# Tuning an antibody Fv against a Listeria VRR-NUC domain protein

The surface this Fv covered on its target, a VRR-NUC domain-containing protein from Listeria, was a largely hydrophobic strand and the helices beside it, edged with charged side chains. The complexes were all modelled, so both the structures and the binding outcomes are predictions rather than measurements.

Target sequence: MKENDIENYLIREVKKRKGVCLKWVSPGNSGVPDRIVMNQKADFFIELKKPGEEPSPLQKFWIRKLTDLNKLVFVIDSKEGVDVFIRDVFSR

Starting Fv: VH: EVQLVQSGAEVKKPGSSVKVSCKASGYTFTYDYMHWVRQAPGQGLEWIGEIDISDGDTNYNQKFKDRATLTVDKSTSTAYMELSSLRSEDTAVYYCARGRSGITIIFIFAIWGQGTLVTVSS VL: DIQMTQSPSSVSASVGDRVTITCKASQGVSNNLAWYQQKPGKSPKLLIYAGFIRASGVPSRFSDSGSGTDFTLTISSLQPEDFATYFCQQYDSSTITFGGGTKVEIK

Here is the predicted structure of the unmutated complex.
């Protein structure tokens, strides 16, 4: 399963729940999470990986840094992971 | 479905070492941390440390830094916690724990092993 | 290290009661807080994380509130399966610490 397939699934499932799923690009700051998901409760930073792929050292730095800044950071490597994320953060 | 199955109970003498295993099944190795937490009888939970499953980097509670060693063997999907220079106050149930299958939020414990009782007595 | 102080240490309650458990951090932990349920002889079970997110499969009667230093776990209508010990956990610093636990007992 390709990372793009997981990303497209995430985008679709968030859109179904009237959330926002935007690509995050930070020029000059390699390794930031791929997506920001937003709903009425919070903003969620999403790092997407294909199964078995490890984050780079720079990606790990940003995951830790954002977590230390009280940001909600999720690393997702499967459609099943997307389903868990959606159920957790979009449940009523 | 991810399961963590730990090695069996152990009885140890003061001054010896113990090595508890934690075998994971039902998942592909991905970015995640394996945490070790202990619980003395009738007491609360105490975090020992963590190991990044992907690269073996460790972070220890300062209390245990000189006596605890966390390792992982990717070929067998098994994590290990070794505690040396055992004392009676190390008597506890030792747990391995990690995040969820296919989704990681570092430092939360969604999946726990069944626990391993380590008894330290003369 | 961030100390987590839970209160009360125990509470006696009946089925149907509203139960509240508080957790106070020695310094701000923002929303880097989780709650666990533990039954005797069993491993802890994750209930709530990130200060407000209920884990999948956890009944809606479990909720929390608060941020920074003061957090509350609420069970809106206690069920027989909810008699257990509850722990908070902070993960704001590099050293994870837990509250001392709150035992919810049948009255």
């Amino acid at each position: 399963m390709k990372e793009n397939d997981i990303e497209n699934y995430l985008i679709r499932e968030v859109k179904k729940r009237k959330g926002v799923c935007l690509k995050w690009v930070s020029p000059g700051n390699s390794g930031v999470p791929d997506r920001i998901v937003m709903n009425q409760k919070a903003d969620f930073f999403i790092e997407l990986k294909k199964p078995g792929e490890e984050p780079s050292p720079l990606q790990k730095f940003w995951i830790r840094k954002l977590t230390d800044l009280n940001k909600l950071v999720f690393v997702i490597d499967s459609k099943e992971g997307v389903d868990v994320f959606i159920r957790d953060v979009f449940s009523r | 479905e991810v399961q963590l199955v730990q090695s069996g109970a152990e009885v140890k003498k003061p001054g010896s070492s113990v090595k508890v295993s934690c075998k994971a099944s039902g998942y592909t190795f991905t970015y995640d941390y394996m945490h070790w937490v202990r619980q003395a009888p009738g007491q609360g939970l105490e975090w020992i440390g963590e190991i990044d499953i992907s690269d073996g980097d460790t972070n220890y509670n300062q209390k245990f830094k000189d006596r605890a060693t966390l390792t992982v063997d990717k070929s067998t999907s098994t994590a290990y916690m070794e505690l040396s220079s055992l004392r009676s106050e190390d008597t506890a149930v030792y747990y391995c724990a990690r995040g969820r299958s296919g989704i990681t939020i570092i430092f939360i414990f969604a999946i726990w092993g069944q626990g391993t009782l380590v008894t330290v007595s003369s | 290290d961030i100390q987590m102080t839970q209160s009360p240490s125990s509470v006696s309650a009946s089925v149907g009661d509203r139960v509240t458990i508080t957790c106070k951090a020695s310094q701000g932990v923002s929303n880097n807080l989780a709650w666990y349920q533990q039954k005797p002889g069993k491993s802890p079970k994750l209930l709530i994380y990130a200060g407000f997110i209920r884990a999948s499969g956890v009944p809606s009667r479990f909720s929390d509130s608060g941020s920074g230093t003061d957090f509350t776990l609420t069970i809106s209508s206690l069920q027989p399966e909810d008699f257990a010990t509850y722990f908070c956990q902070q993960y704001d610093s590099s050293t994870i610490t837990f509250g001392g636990g709150t035992k919810v007992e049948i009255k």

HC and LC mark the binder's heavy and light chains, and residues without either label belong to the target. Numbering runs sequentially along each chain.

## 1. HC R100E and HC F107Y

In CDR-H3, HC R100 touched V84 and formed a salt bridge with D88, while HC F107 lay against R64 and T67. Relative to the starting design, this candidate probably bound the same and was not kept. The glutamate only grazed V84, and the tyrosine added hydrogen bonds to R64 and D68. Either the salt bridge mattered little or the changes offset each other.

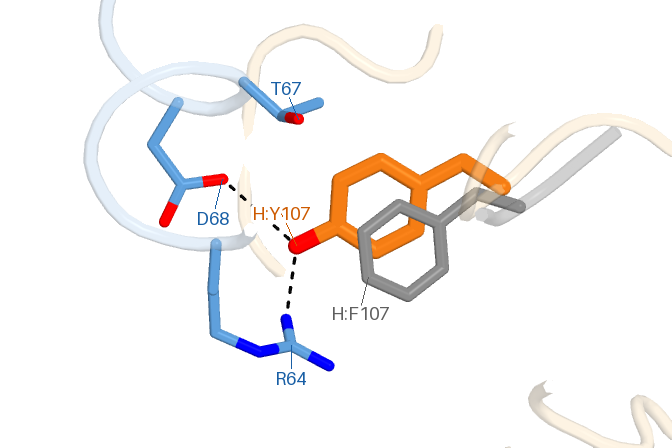
HC F107Y, with the old side chain gray, the new one orange, and target R64, T67 and D68 blue. The close-ups each come from a single predicted structure, whose polar contacts are dashed; the description keeps to bonds found in a majority of the models.

## 2. HC S54K

HC S54, in CDR-H2, touched E54 and hydrogen-bonded to K60. The variant was predicted to bind worse. Lysine still reached E54 but lost the K60 bond, and the HC E50 salt bridge to R64 disappeared. A positive charge so near K60 was a plausible cause.

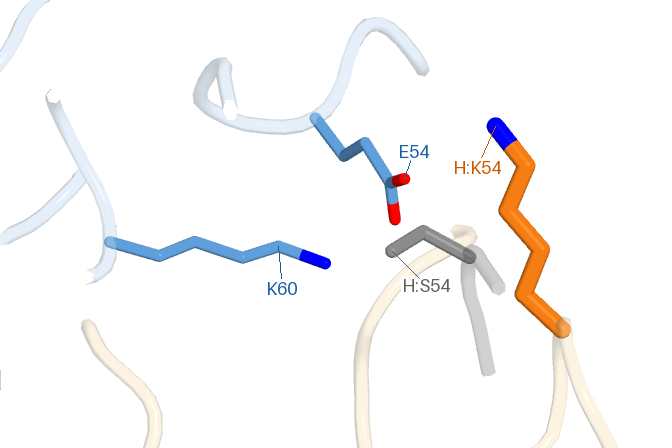
HC S54K beside target E54 and K60.

## 3. HC R100Y and HC T104G

HC R100 contacted V84 and D88, and HC T104 paired backbone to backbone with V75. Think of this pair as a predicted downgrade to binding. Tyrosine hydrogen-bonded to D88 and glycine kept the V75 bond, but HC E50 lost R64 and HC I106 lost T67. Glycine may have loosened CDR-H3, though neither change was tested alone.

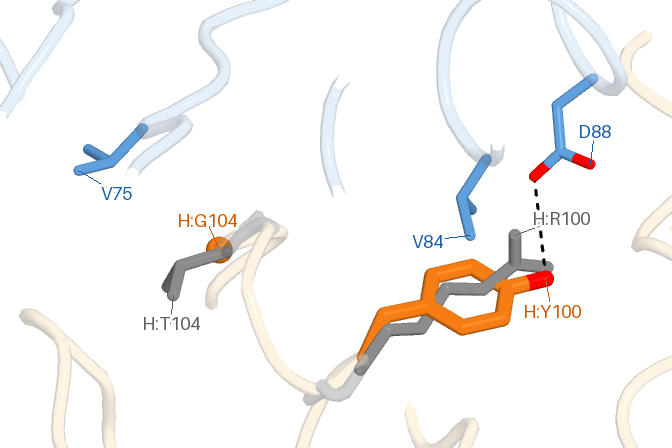
HC T104G and HC R100Y with target V75, V84 and D88.

## 4. LC N31K

LC N31, in CDR-L1, only brushed N70. For this variant, predicted affinity stayed level with the running best. The lysine found no lasting partner, so its charge likely had little to act on.

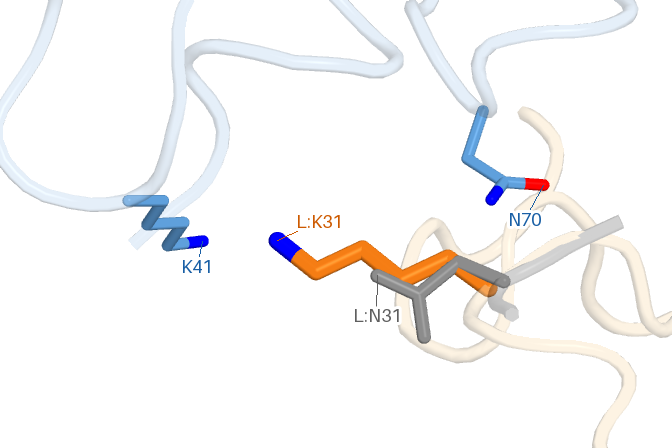
LC N31K near target K41 and N70.

## 5. LC Y49R

The framework residue LC Y49 rested against F74 and D88 and hydrogen-bonded to the latter. I'd call this change a heavy loser for predicted binding. The variant could not be placed reliably on the target, leaving its contacts unknown. Arginine could in principle pair with D88, but presumably made a poor substitute for an aromatic ring against F74.

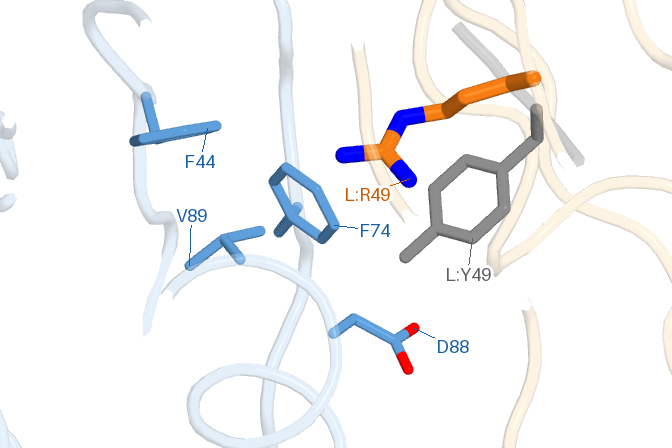
LC Y49R laid onto the earlier design's pose, with target F44, F74, D88 and V89.

## 6. LC S94G

LC S94, in CDR-L3, made only glancing contact with R64. Relative to the running best, the candidate was predicted to bind better, and it was carried forward. Glycine skimmed D68, and LC A50 gained contact with L72. The loop may have settled more comfortably, but the contacts hardly explained the gain.

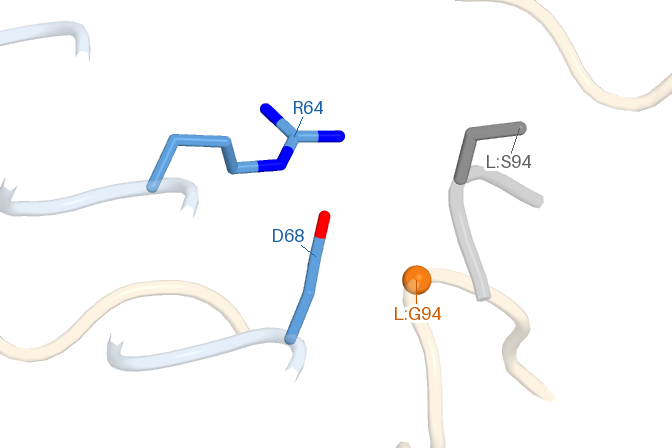
LC S94G near target R64 and D68.

## 7. LC D92Y and LC S93T

LC D92 hydrogen-bonded to N70, while LC S93 sat at the fringe of D68 and N70. The variant bound about equally in the prediction and was set aside. Tyrosine leaned on N70 without the hydrogen bond, and threonine remained marginal, suggesting a tolerant edge of the interface.

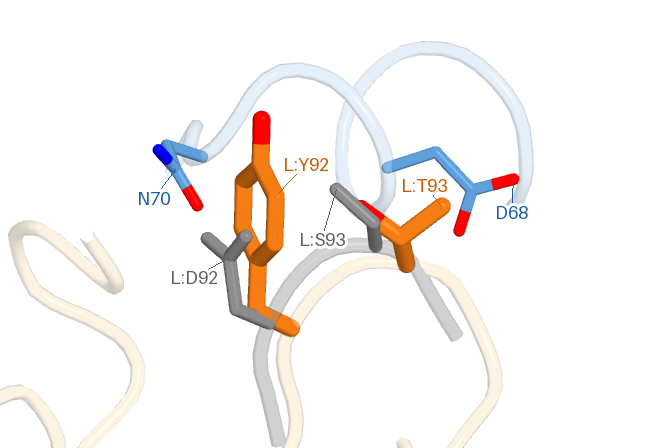
LC D92Y and LC S93T with target D68 and N70.

## 8. HC Y31N

HC Y31, in CDR-H1, nestled among E54, P55, K60 and V75. Think of this change as a downgrade to modelled binding. Asparagine gave up that packing for hydrogen bonds to the backbone of E53 and E54. A small amide apparently could not replace the surface buried by the ring.

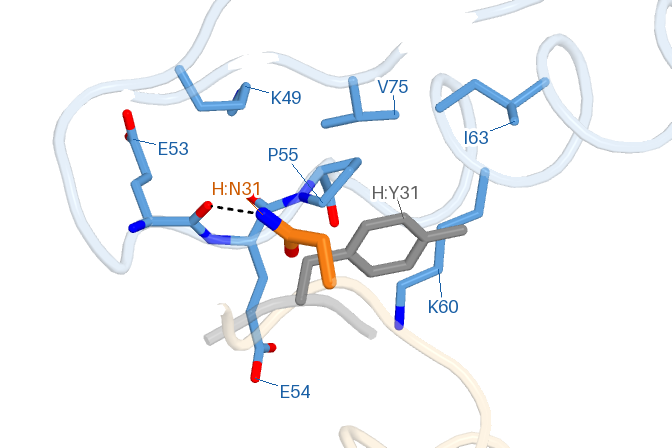
HC Y31N among target E53, E54, P55, K60, I63 and V75.

## 9. HC I103V

HC I103 filled a hydrophobic patch formed by F74, I76, G81, V84 and F85. For this variant, computed affinity stayed level, and the running best stood. Valine lost only F85, so it likely preserved the packing that mattered.

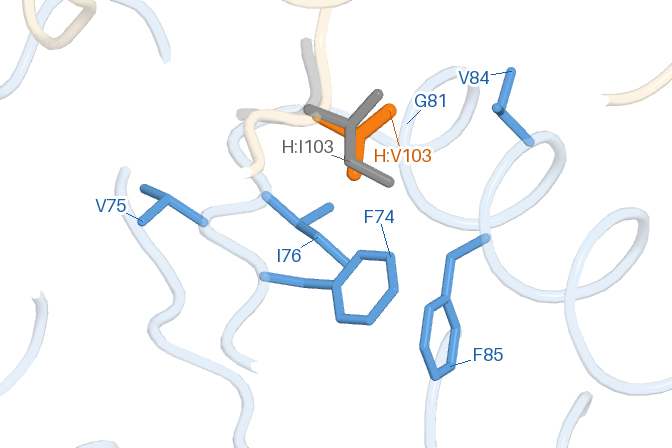
HC I103V against target F74, I76, G81, V84 and F85.

## 10. HC S54Y and HC T104W

HC S54 hydrogen-bonded to E54 and K60, and HC T104 held the V75 backbone. I'd call this pair a loser for predicted binding. Tyrosine touched E54 without the serine's bonds. Tryptophan kept the backbone pairing and covered P55 and V75, while HC Y31 lost V75. It may have crowded that neighbour, but either change could have contributed.

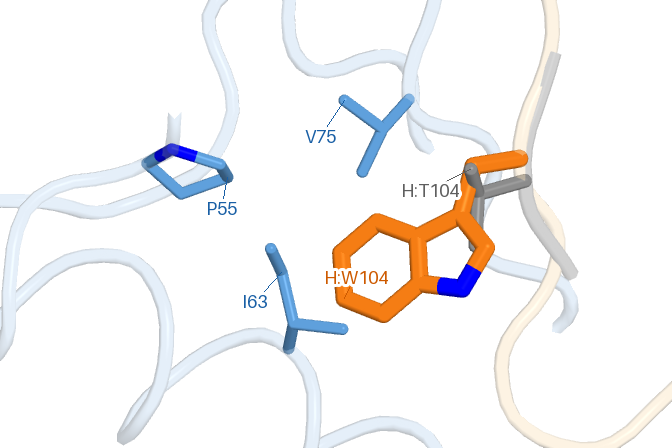
HC T104W with target P55, I63 and V75.

## 11. HC I105R and LC S30F

HC I105 sat against F74, and LC S30 hydrogen-bonded to N70. Relative to the running best, this candidate was predicted to bind worse. Arginine left F74 for L72, and phenylalanine touched N70 with no hydrogen bond. Both looked mismatched, one putting charge on a nonpolar strand and the other removing a polar partner.

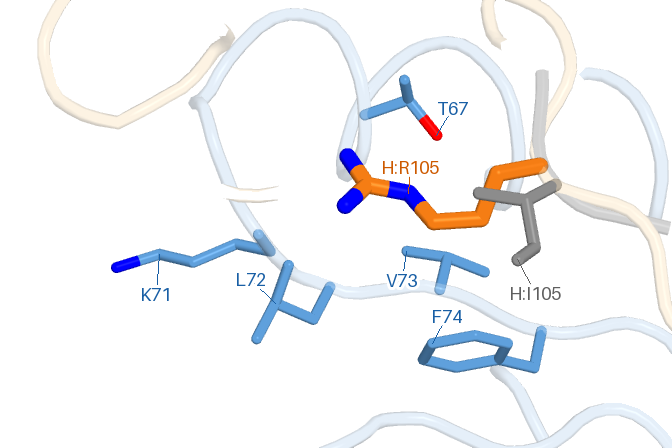
HC I105R beside target L72, V73 and F74.

## 12. HC G102S and LC N32Q

HC G102 paired with the D77 backbone, and LC N32 hydrogen-bonded to N70. The variant bound better in the prediction and became the running best. Serine traded the D77 bond for contact with E80, while the longer glutamine reached the K71 backbone. HC Y33 and LC Y91 also gained hydrogen bonds to R64, so the benefit may have been spread across the interface, with neither change isolated.

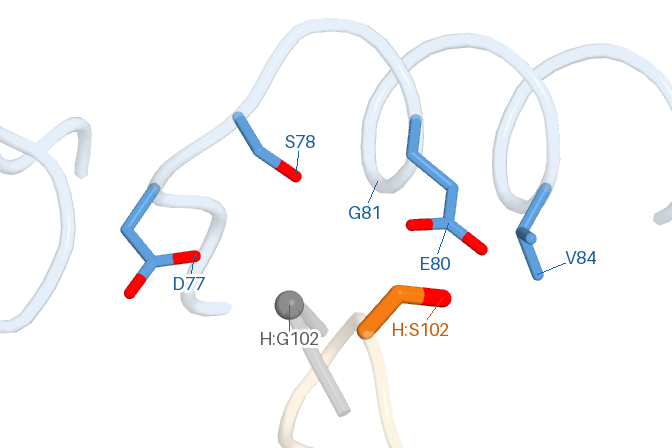
HC G102S near target D77, S78 and E80.

## 13. HC F107Y and LC D92S

HC F107 now touched T67, and LC D92 had no stable partner. Think of this pair as a computed downgrade to binding. Tyrosine hydrogen-bonded to R64 and D68, and serine to N70, but LC Y91 lost R64 and T67, and LC Q32 lost K71. The new bonds may have displaced recently gained ones, which would fit HC F107Y being tolerated in candidate 1.

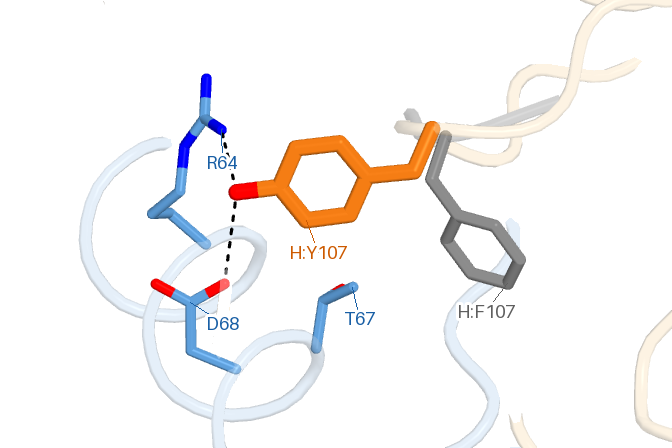
HC F107Y with target R64, T67 and D68.

## 14. HC S54L and LC N31H

HC S54 touched E54 and hydrogen-bonded to K60, while the LC N31 backbone bonded to N70. For this variant, expected affinity stayed level, and neither change was kept. Leucine lost the K60 bond, whereas histidine retained the N70 bond and added contact with L72. Perhaps the K60 bond was dispensable, or the extra packing compensated.

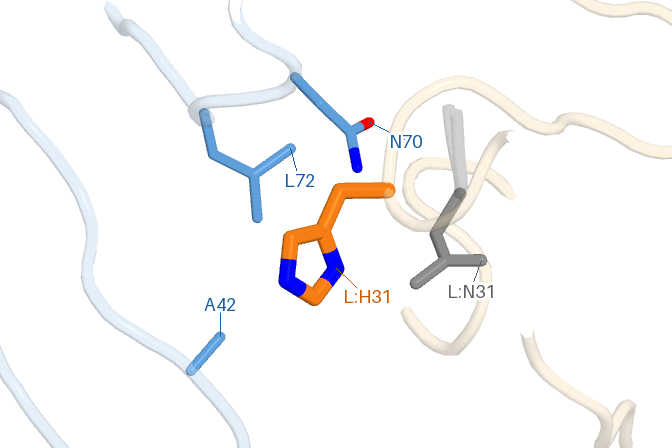
LC N31H near target A42, N70 and L72.

## 15. HC F29S and HC I105L

HC F29 made no consistent target contact, and HC I105 lay against F74. I'd call this pair a winner for predicted binding, and it was kept. Leucine spanned V73 and F74, while the new serine just grazed D77. HC S102 regained the D77 backbone pairing and added side-chain bonds to D77 and S78. CDR-H3 seemingly sat better along the strand, though either change could have been responsible.

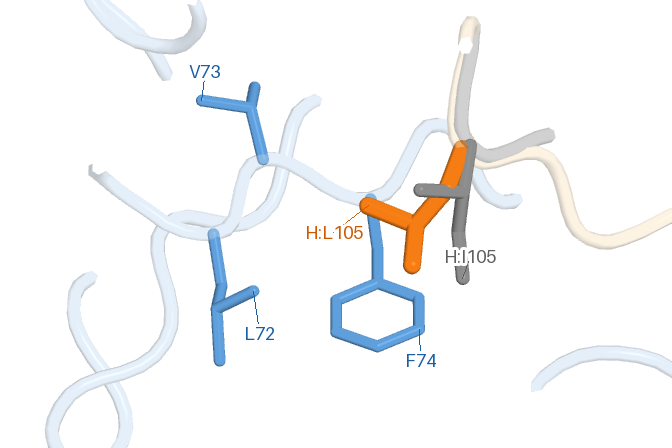
HC I105L against target L72, V73 and F74.

## The resulting design

Candidate 15 was the overall best, predicted to bind far better than the start. It carried HC F29S, HC G102S, HC I105L, LC N32Q and LC S94G.

Final Fv: VH: EVQLVQSGAEVKKPGSSVKVSCKASGYTSTYDYMHWVRQAPGQGLEWIGEIDISDGDTNYNQKFKDRATLTVDKSTSTAYMELSSLRSEDTAVYYCARGRSSITLIFIFAIWGQGTLVTVSS VL: DIQMTQSPSSVSASVGDRVTITCKASQGVSNQLAWYQQKPGKSPKLLIYAGFIRASGVPSRFSDSGSGTDFTLTISSLQPEDFATYFCQQYDSGTITFGGGTKVEIK

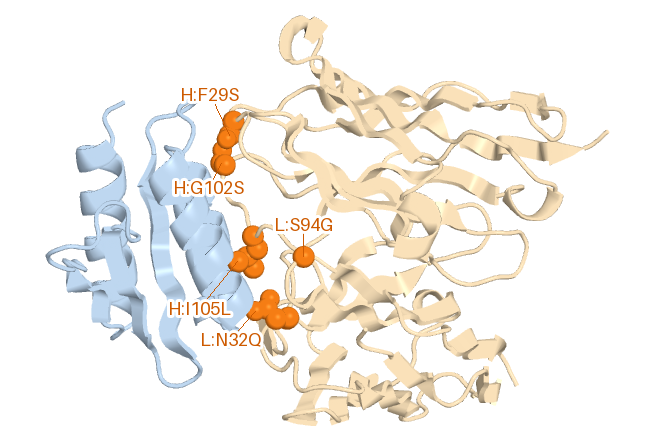
The whole final complex, with the target pale blue, the binder pale orange and the changed side chains as orange spheres.

## What this target wants from a binder

The predictions favored a CDR-H3 that paired with the target's strand through the backbones of HC S102 and HC T104. Aliphatic side chains covered the nonpolar surface around F74: isoleucine or valine at HC 103, and leucine at HC 105 in the best design. Single changes gave the clearest support for tyrosine at HC 31, against P55 and V75, and especially at LC 49, against F74 and D88.

Around that core, the favored design matched K60 with HC D52 and HC D55, and R64 with HC E50, HC Y33 and LC Y91. Polar residues at LC 30 to 32 met N70, and glycine was preferred to serine at LC 94.

The predictions argued against removing either anchoring tyrosine or placing lysine at HC 54. On weaker evidence from paired changes, they also disfavored glycine or tryptophan at HC 104, arginine at HC 105, and new hydrogen bonds that came at the cost of established contacts.